The target is a HAD family hydrolase.

Target sequence: MKEQPMPPTFLFDLDGLLIDSEPIWDAAKREVFGPLGLHLTTEMQAATRGLRQRDMVAYWFERATLQADPDDVEQQIVAAVCRGLAGVALKPGAEHAVAACARASRAMAVVSSSPESVIRHALASTGLDRSFDAVFSAEDDEHGKPHPGAYLRAAAALGASPDECIVFEDSLNGVLAGVSAQMTVVAVPEAADRCDPRFAIATLVLESLKDLDTSVLGA

Starting binder: MSKRVKKGDYEVEVTDDGEVRVYDEDGEVVYTASFEDNPVKASEGFAFFLVTFEKDGKEFHVLVNLDLDNPDPDDPLSNAYIKVVITDLN

This is the structural model for those sequences.
Amino acid sequence: MKEQPMPPTFLFDLDGLLIDSEPIWDAAKREVFGPLGLHLTTEMQAATRGLRQRDMVAYWFERATLQADPDDVEQQIVAAVCRGLAGVALKPGAEHAVAACARASRAMAVVSSSPESVIRHALASTGLDRSFDAVFSAEDDEHGKPHPGAYLRAAAALGASPDECIVFEDSLNGVLAGVSAQMTVVAVPEAADRCDPRFAIATLVLESLKDLDTSVLGA
Amino acid sequence: MSKRVKKGDYEVEVTDDGEVRVYDEDGEVVYTASFEDNPVKASEGFAFFLVTFEKDGKEFHVLVNLDLDNPDPDDPLSNAYIKVVITDLN
């Protein structure tokens, strides 16, 4: 008698994957960095997409001469994002994908570079707060994305091996984190990044979560 | 020292001096690259190299990553992870 495969553990990124929050983050970064003399272009914003706040701030302090305390810059950006999240919209297909995965899952979690308070606020604001068994913030992890640690920690906490996990990501850094964790990765790149050939390193690339068919994931 | 991974008819080798080599099924080298040509995209404690190239109507993607927190000084590739994806272009 063959043992049936275990149902998957689904690990969802948040920003740019489930919620349309990247414009809010981009605006917050421009608001705080602009007065310091750093004028972020779209290409510059893409370079740090998927990094946790602390790593994104460090990235720019290493590449620009900024007369500010990095911790204060981080706090100001988070505060500006929190003000913008009250009206944040779901990404197209997010409800469809979450519902479809929930029916096929052993466990459902959010794994995000954002602070846990931001994650929980965004989930509550969009009606997804009861759709997940757990929330994992990389805020206090030793290393953020593209390091695989957050995904590996989430899998361990949920009692899943990496080959039982399916990751949903919109950023190259997040895709690299999931691939480096040796998990199945479904990439749903932001429109600005869609033509980057490096997303082919993912297991599957979708234009939108509307296109998700969980049967092709072996669920 | 080197680490090798097979994918389909191809074998990918990563050397400890920072080279990537791709061999076809006859053992011929069909591609080489160095980490210098594709700068590491890293958070602290973690380094990786991602190269994309075309050969024989296929697109190759080679990811190499190294855990810098726990290196083995006698074998720096012991913690290396190599992922290869090959897609047809037509």

Nothing here has been measured: all structures and effects on binding are computed predictions.

## Round 1

Q: What does F48I/L63N/Y81F do to the starting binder?

A: Predicted affinity decreases sharply. Originally, binder Phe48 rests on target Pro146 and Leu176, Leu63 on target Leu176, Val179 and Ile201, and Tyr81 on target Val179, Ser180 and Gln182. The mutant cannot be placed reliably. Polar asparagine probably suits that greasy patch poorly, though three mutations share the blame.

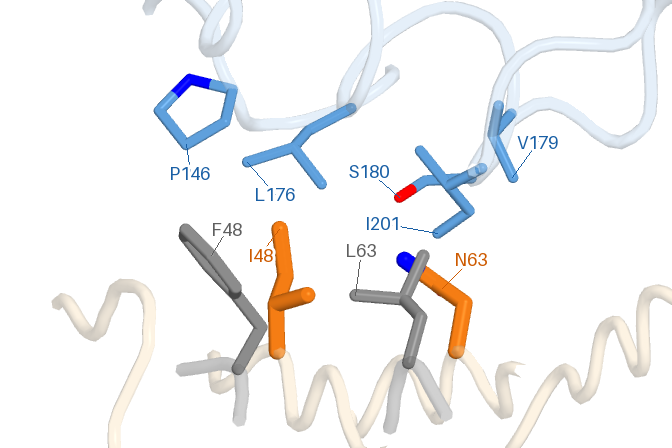
L63N and F48I near target Pro146, Leu176, Val179 and Ile201, with old side chains gray, new ones orange and target residues blue. The close-ups each come from a single predicted structure, whose polar contacts are dashed; the text follows the consensus of the predictions, so the two can differ.

## Round 2

Q: How does E44N/F46L/L63P fare?

A: It is expected to hurt badly, and no dependable binding mode emerges. Beforehand, binder Glu44 makes a backbone hydrogen bond with target His143, and Phe46 lies against target His147 and Pro148. Proline lacks a backbone NH, so it may also disrupt the strand carrying position 63.

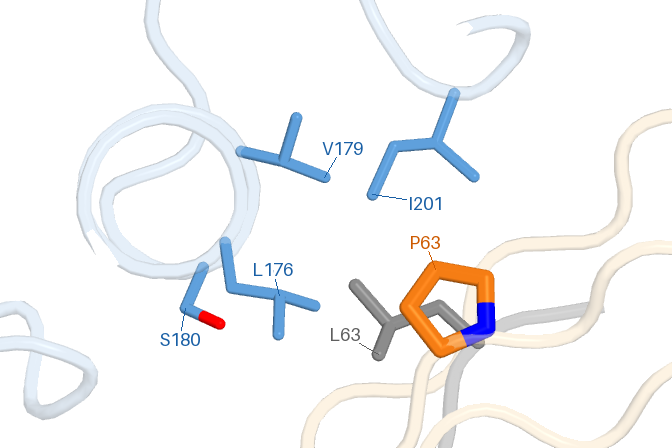
L63P beside target Leu176, Val179 and Ile201.

## Round 3

Q: What about V22L/F48L?

A: Predicted affinity increases, making this the current lead. Binder position 22 has no lasting target contact before or after. Leu48 keeps target Leu176 but releases Pro146, while binder Leu50 gains target Ile201. Binder Leu63, Asn65 and Lys83 lose contacts with target Leu176, Ser180 and Ile201, respectively. These shifts do not readily explain the improvement.

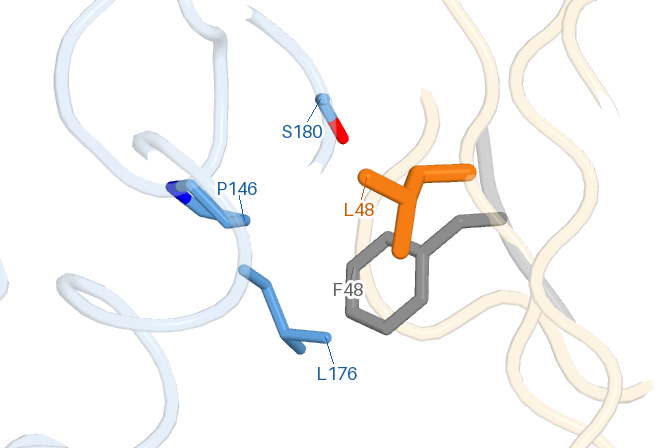
F48L with target Pro146, Leu176 and Ser180.

## Round 4

Q: What happens when E59D/L63N is added to the current lead?

A: Predicted affinity decreases steeply, and the binder's placement becomes uncertain. Binder Glu59 only grazes target Pro197, whereas Leu63 covers target Val179 and Ile201, so losing the leucine is the likelier cause.

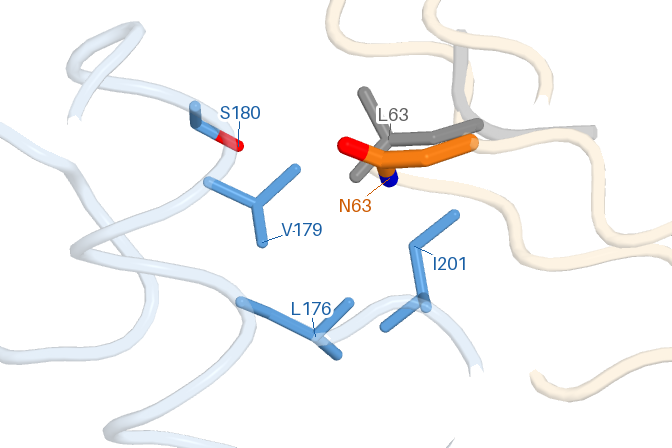
L63N facing target Leu176, Val179 and Ile201.

## Round 5

Q: How do two methionines, H61M/Y81M, compare?

A: They are expected to hurt. Binder His61 touches target Pro197 and Ala200 and hydrogen-bonds to the Pro197 backbone. Met61 gives up that proline, touching Ala200 and Ile201. Binder Met81 keeps the tyrosine's partners, target Ser180 and Gln182. Flexible chains may fit these sites less snugly than flat rings.

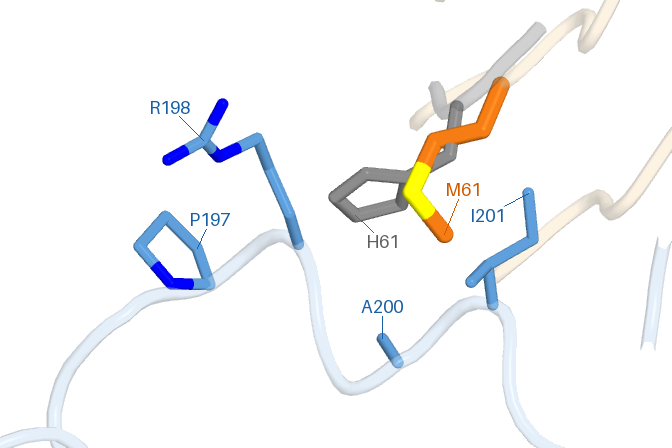
H61M near target Pro197, Ala200 and Ile201.

## Round 6

Q: What follows from L63T/V85F?

A: A large decrease in predicted affinity, with no trustworthy bound arrangement. In the current lead, binder Leu63 and Val85 meet target Ile201 from neighboring strands. Threonine offers less nonpolar surface, and phenylalanine may crowd the shared site.

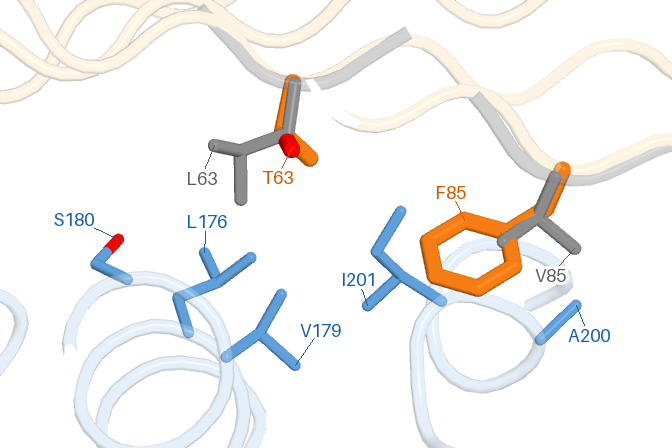
V85F and L63T laid onto the earlier design's pose, near target Val179, Ala200 and Ile201.

## Round 7

Q: And E59K/V85L?

A: This pair is expected to hurt greatly. Reversing the charge at binder position 59 ends its faint contact with target Pro197, which binder His61 also stops leaning on. Leu85 still reaches target Ile201, and binder Phe46 trades target Pro148 for His143. Such modest shifts leave the size of the loss unexplained.

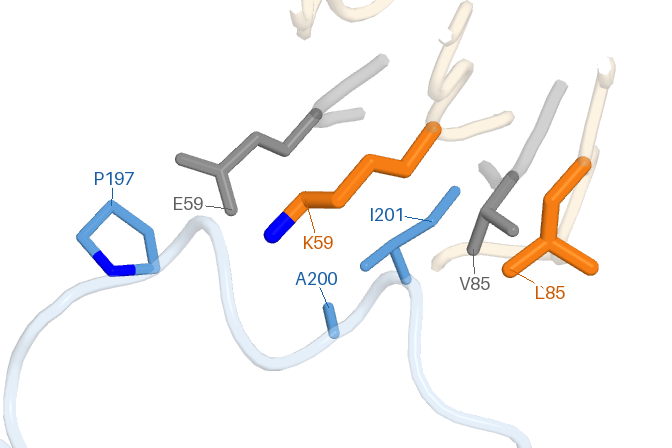
V85L and E59K with target Pro197, Ala200 and Ile201.

## Round 8

Q: Where does K41M/S43A/H61F take the design?

A: Predicted affinity increases, and all three mutations join the current lead. Binder Lys41 touches only target Pro146, while Met41 also reaches His143 and His147. Ala43 forfeits the serine's hydrogen bond to target His143. Phe61 loses the histidine's hydrogen bond but spans target Pro197, Arg198 and Ala200. Binder Leu48 also picks up target Pro146, and Lys83 hydrogen-bonds to the backbone of target Ile201. Broader packing plausibly outweighs the lost bonds, though no single mutation can claim the credit.

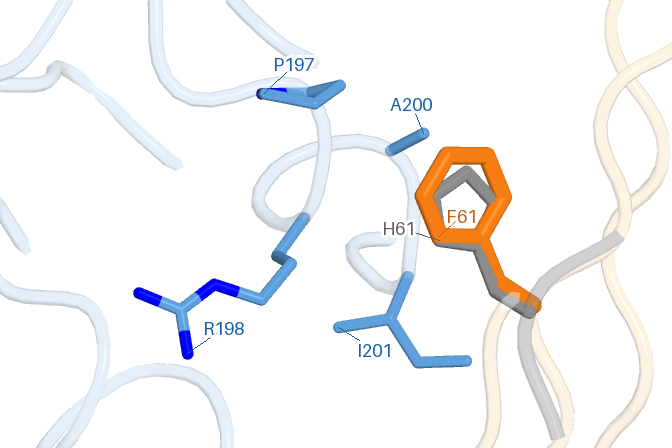
H61F beside target Pro197, Arg198 and Ala200.

## Round 9

Q: What comes of the conservative set L63V/K83R/V85I?

A: Predicted affinity decreases. The binder's shorter Val63 loses target Ile201, and Ile85 loses target Ala200. Arg83 retains the backbone hydrogen bond but not the lysine's packing against target Val179 and Ile201. Reach and shape seem to matter even within a chemical class.

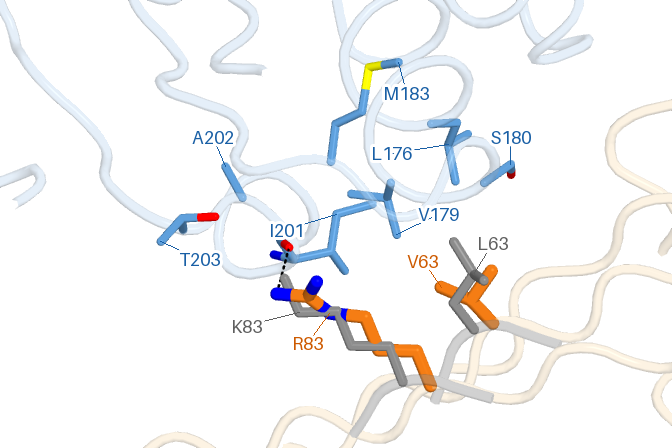
K83R and L63V near target Val179, Ser180 and Ile201.

## Round 10

Q: How does the binder respond to F61R/L63A/K83E?

A: The set is expected to hurt severely, and no convincing complex forms. Arginine replaces the binder's ring beside target Arg198, possibly bringing repulsion. Ala63 and Glu83 likely strip nonpolar cover from target Val179 and Ile201.

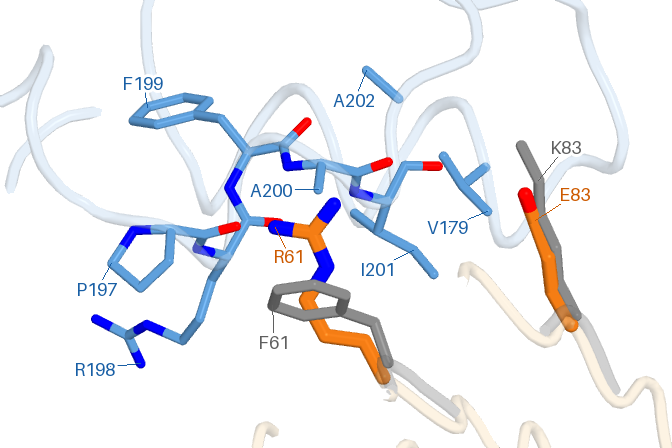
F61R and K83E laid onto the earlier design's pose, near target Val179, Arg198 and Ile201.

## Round 11

Q: What is the effect of V40T/L48I/L63E?

A: Predicted affinity decreases greatly. Binder Thr40 nearly lets go of target Leu176, while Ile48 keeps target Pro146. Glu63 trades target Val179 for Leu176 and hydrogen-bonds to Ser180, which may not repay the cost of partly burying a charge. Binder Met41 also loses target His143 and His147.

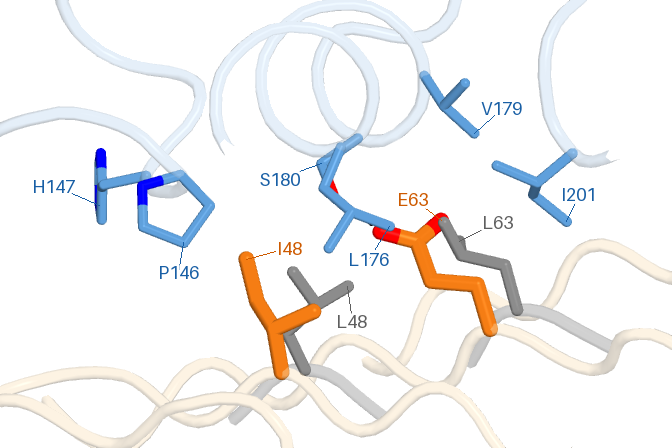
L63E and L48I with target Pro146, Leu176, Ser180 and Ile201.

## Round 12

Q: Which way does F46S/Y81L go?

A: It is expected to hurt considerably. Binder Phe46 covers target His147 and Pro148, whereas serine merely brushes the histidine. Leu81 keeps target Gln182 but exchanges Val179 for Ser180. Losing broad aromatic faces is a plausible cause.

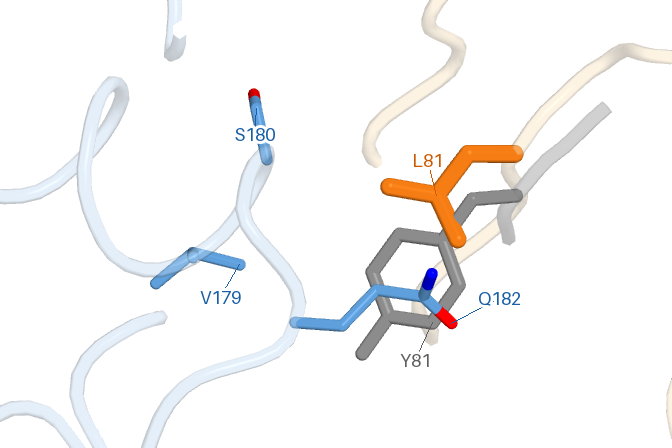
Y81L facing target Val179, Ser180 and Gln182.

## Round 13

Q: What does M41P/L48V/F61L bring?

A: A steep decrease in predicted affinity. Binder position 41 leaves target His143, Pro146 and His147 for Tyr59, suggesting that proline distorts the strand or shifts the docking. Val48 keeps target Pro146, Leu61 swaps target Pro197 for Ile201, and binder Lys83 loses its hydrogen bond.

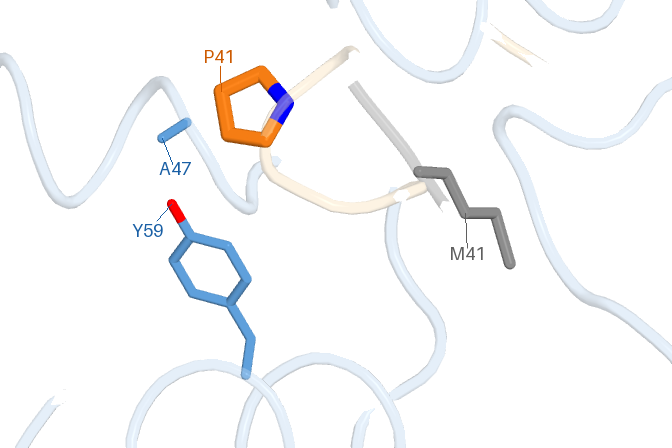
M41P near target Ala47 and Tyr59, with the old binder laid onto the new pose.

## Round 14

Q: How about F46N/Y81F/K83A?

A: Predicted affinity decreases sharply. Binder Asn46 keeps target His147 but loses Pro148, and Phe81 moves from target Val179 and Gln182 to Ser180. Ala83 loses both the lysine's packing and its hydrogen bond at target Ile201. The thinner coverage probably adds up.

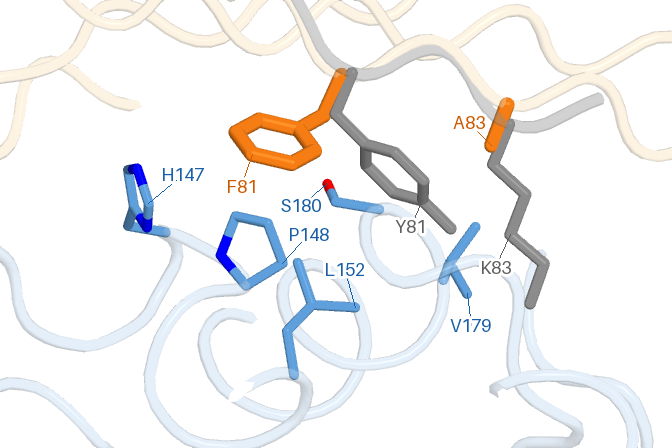
Y81F and K83A near target Pro148, Val179 and Ser180, with the old binder laid onto the new pose.

## Round 15

Q: What results from T52D/N65M?

A: Predicted affinity is essentially unchanged, so the current lead stands. Binder Asp52, like threonine, only skims target Arg198, despite their opposite charges. Met65 settles against target Pro148 and Ser180, where asparagine hardly reaches the serine, yet the added contact brings no clear benefit.

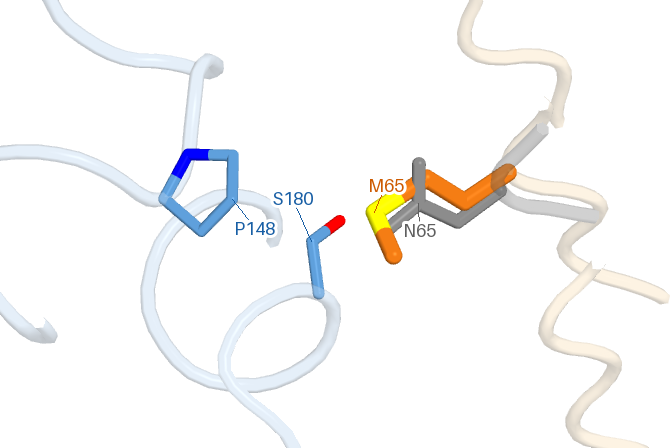
N65M beside target Pro148 and Ser180.

## What the target wants

The best design combines V22L/F48L with K41M/S43A/H61F. Its predicted affinity is far above the start's, and its interface is modelled with confidence.

Final binder: MSKRVKKGDYEVEVTDDGEVRLYDEDGEVVYTASFEDNPVMAAEGFALFLVTFEKDGKEFFVLVNLDLDNPDPDDPLSNAYIKVVITDLN

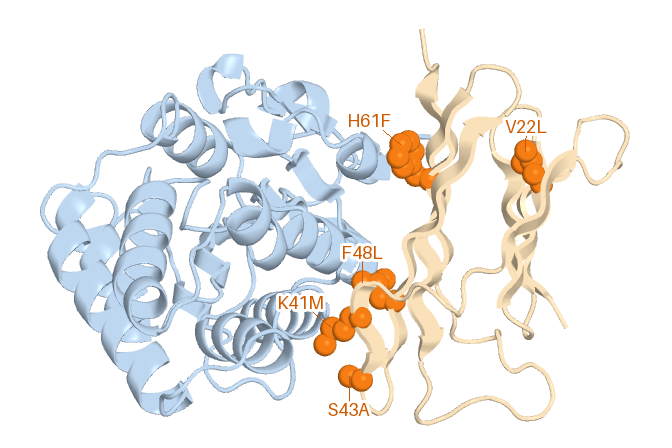
The final complex, with the target pale blue, the binder pale orange and side chains that differ from the start as orange spheres.

The predictions favor a largely nonpolar sheet face, although mutations always come in groups, so each position's preference is an inference. Against the target loop from His143 to Pro148, they favor binder Met41, aromatic Phe46 and Leu48, with Val40 on target Leu176 nearby. Against the target helix from Pro197 to Ile201, they favor binder Leu50, a phenyl ring at 61 and compact Val85.

Between these patches, binder Leu63 bridges target Val179 and Ile201, and every variant replacing it is expected to hurt. Binder Tyr81 covers target Val179 and Gln182, while Lys83 supplies both packing and a hydrogen bond to the target backbone.

The predictions disfavor polar, charged or shorter residues at binder position 63, prolines within the contacting strands, and small polar replacements for Phe46. An extra hydrogen bond or contact does not by itself promise higher predicted affinity.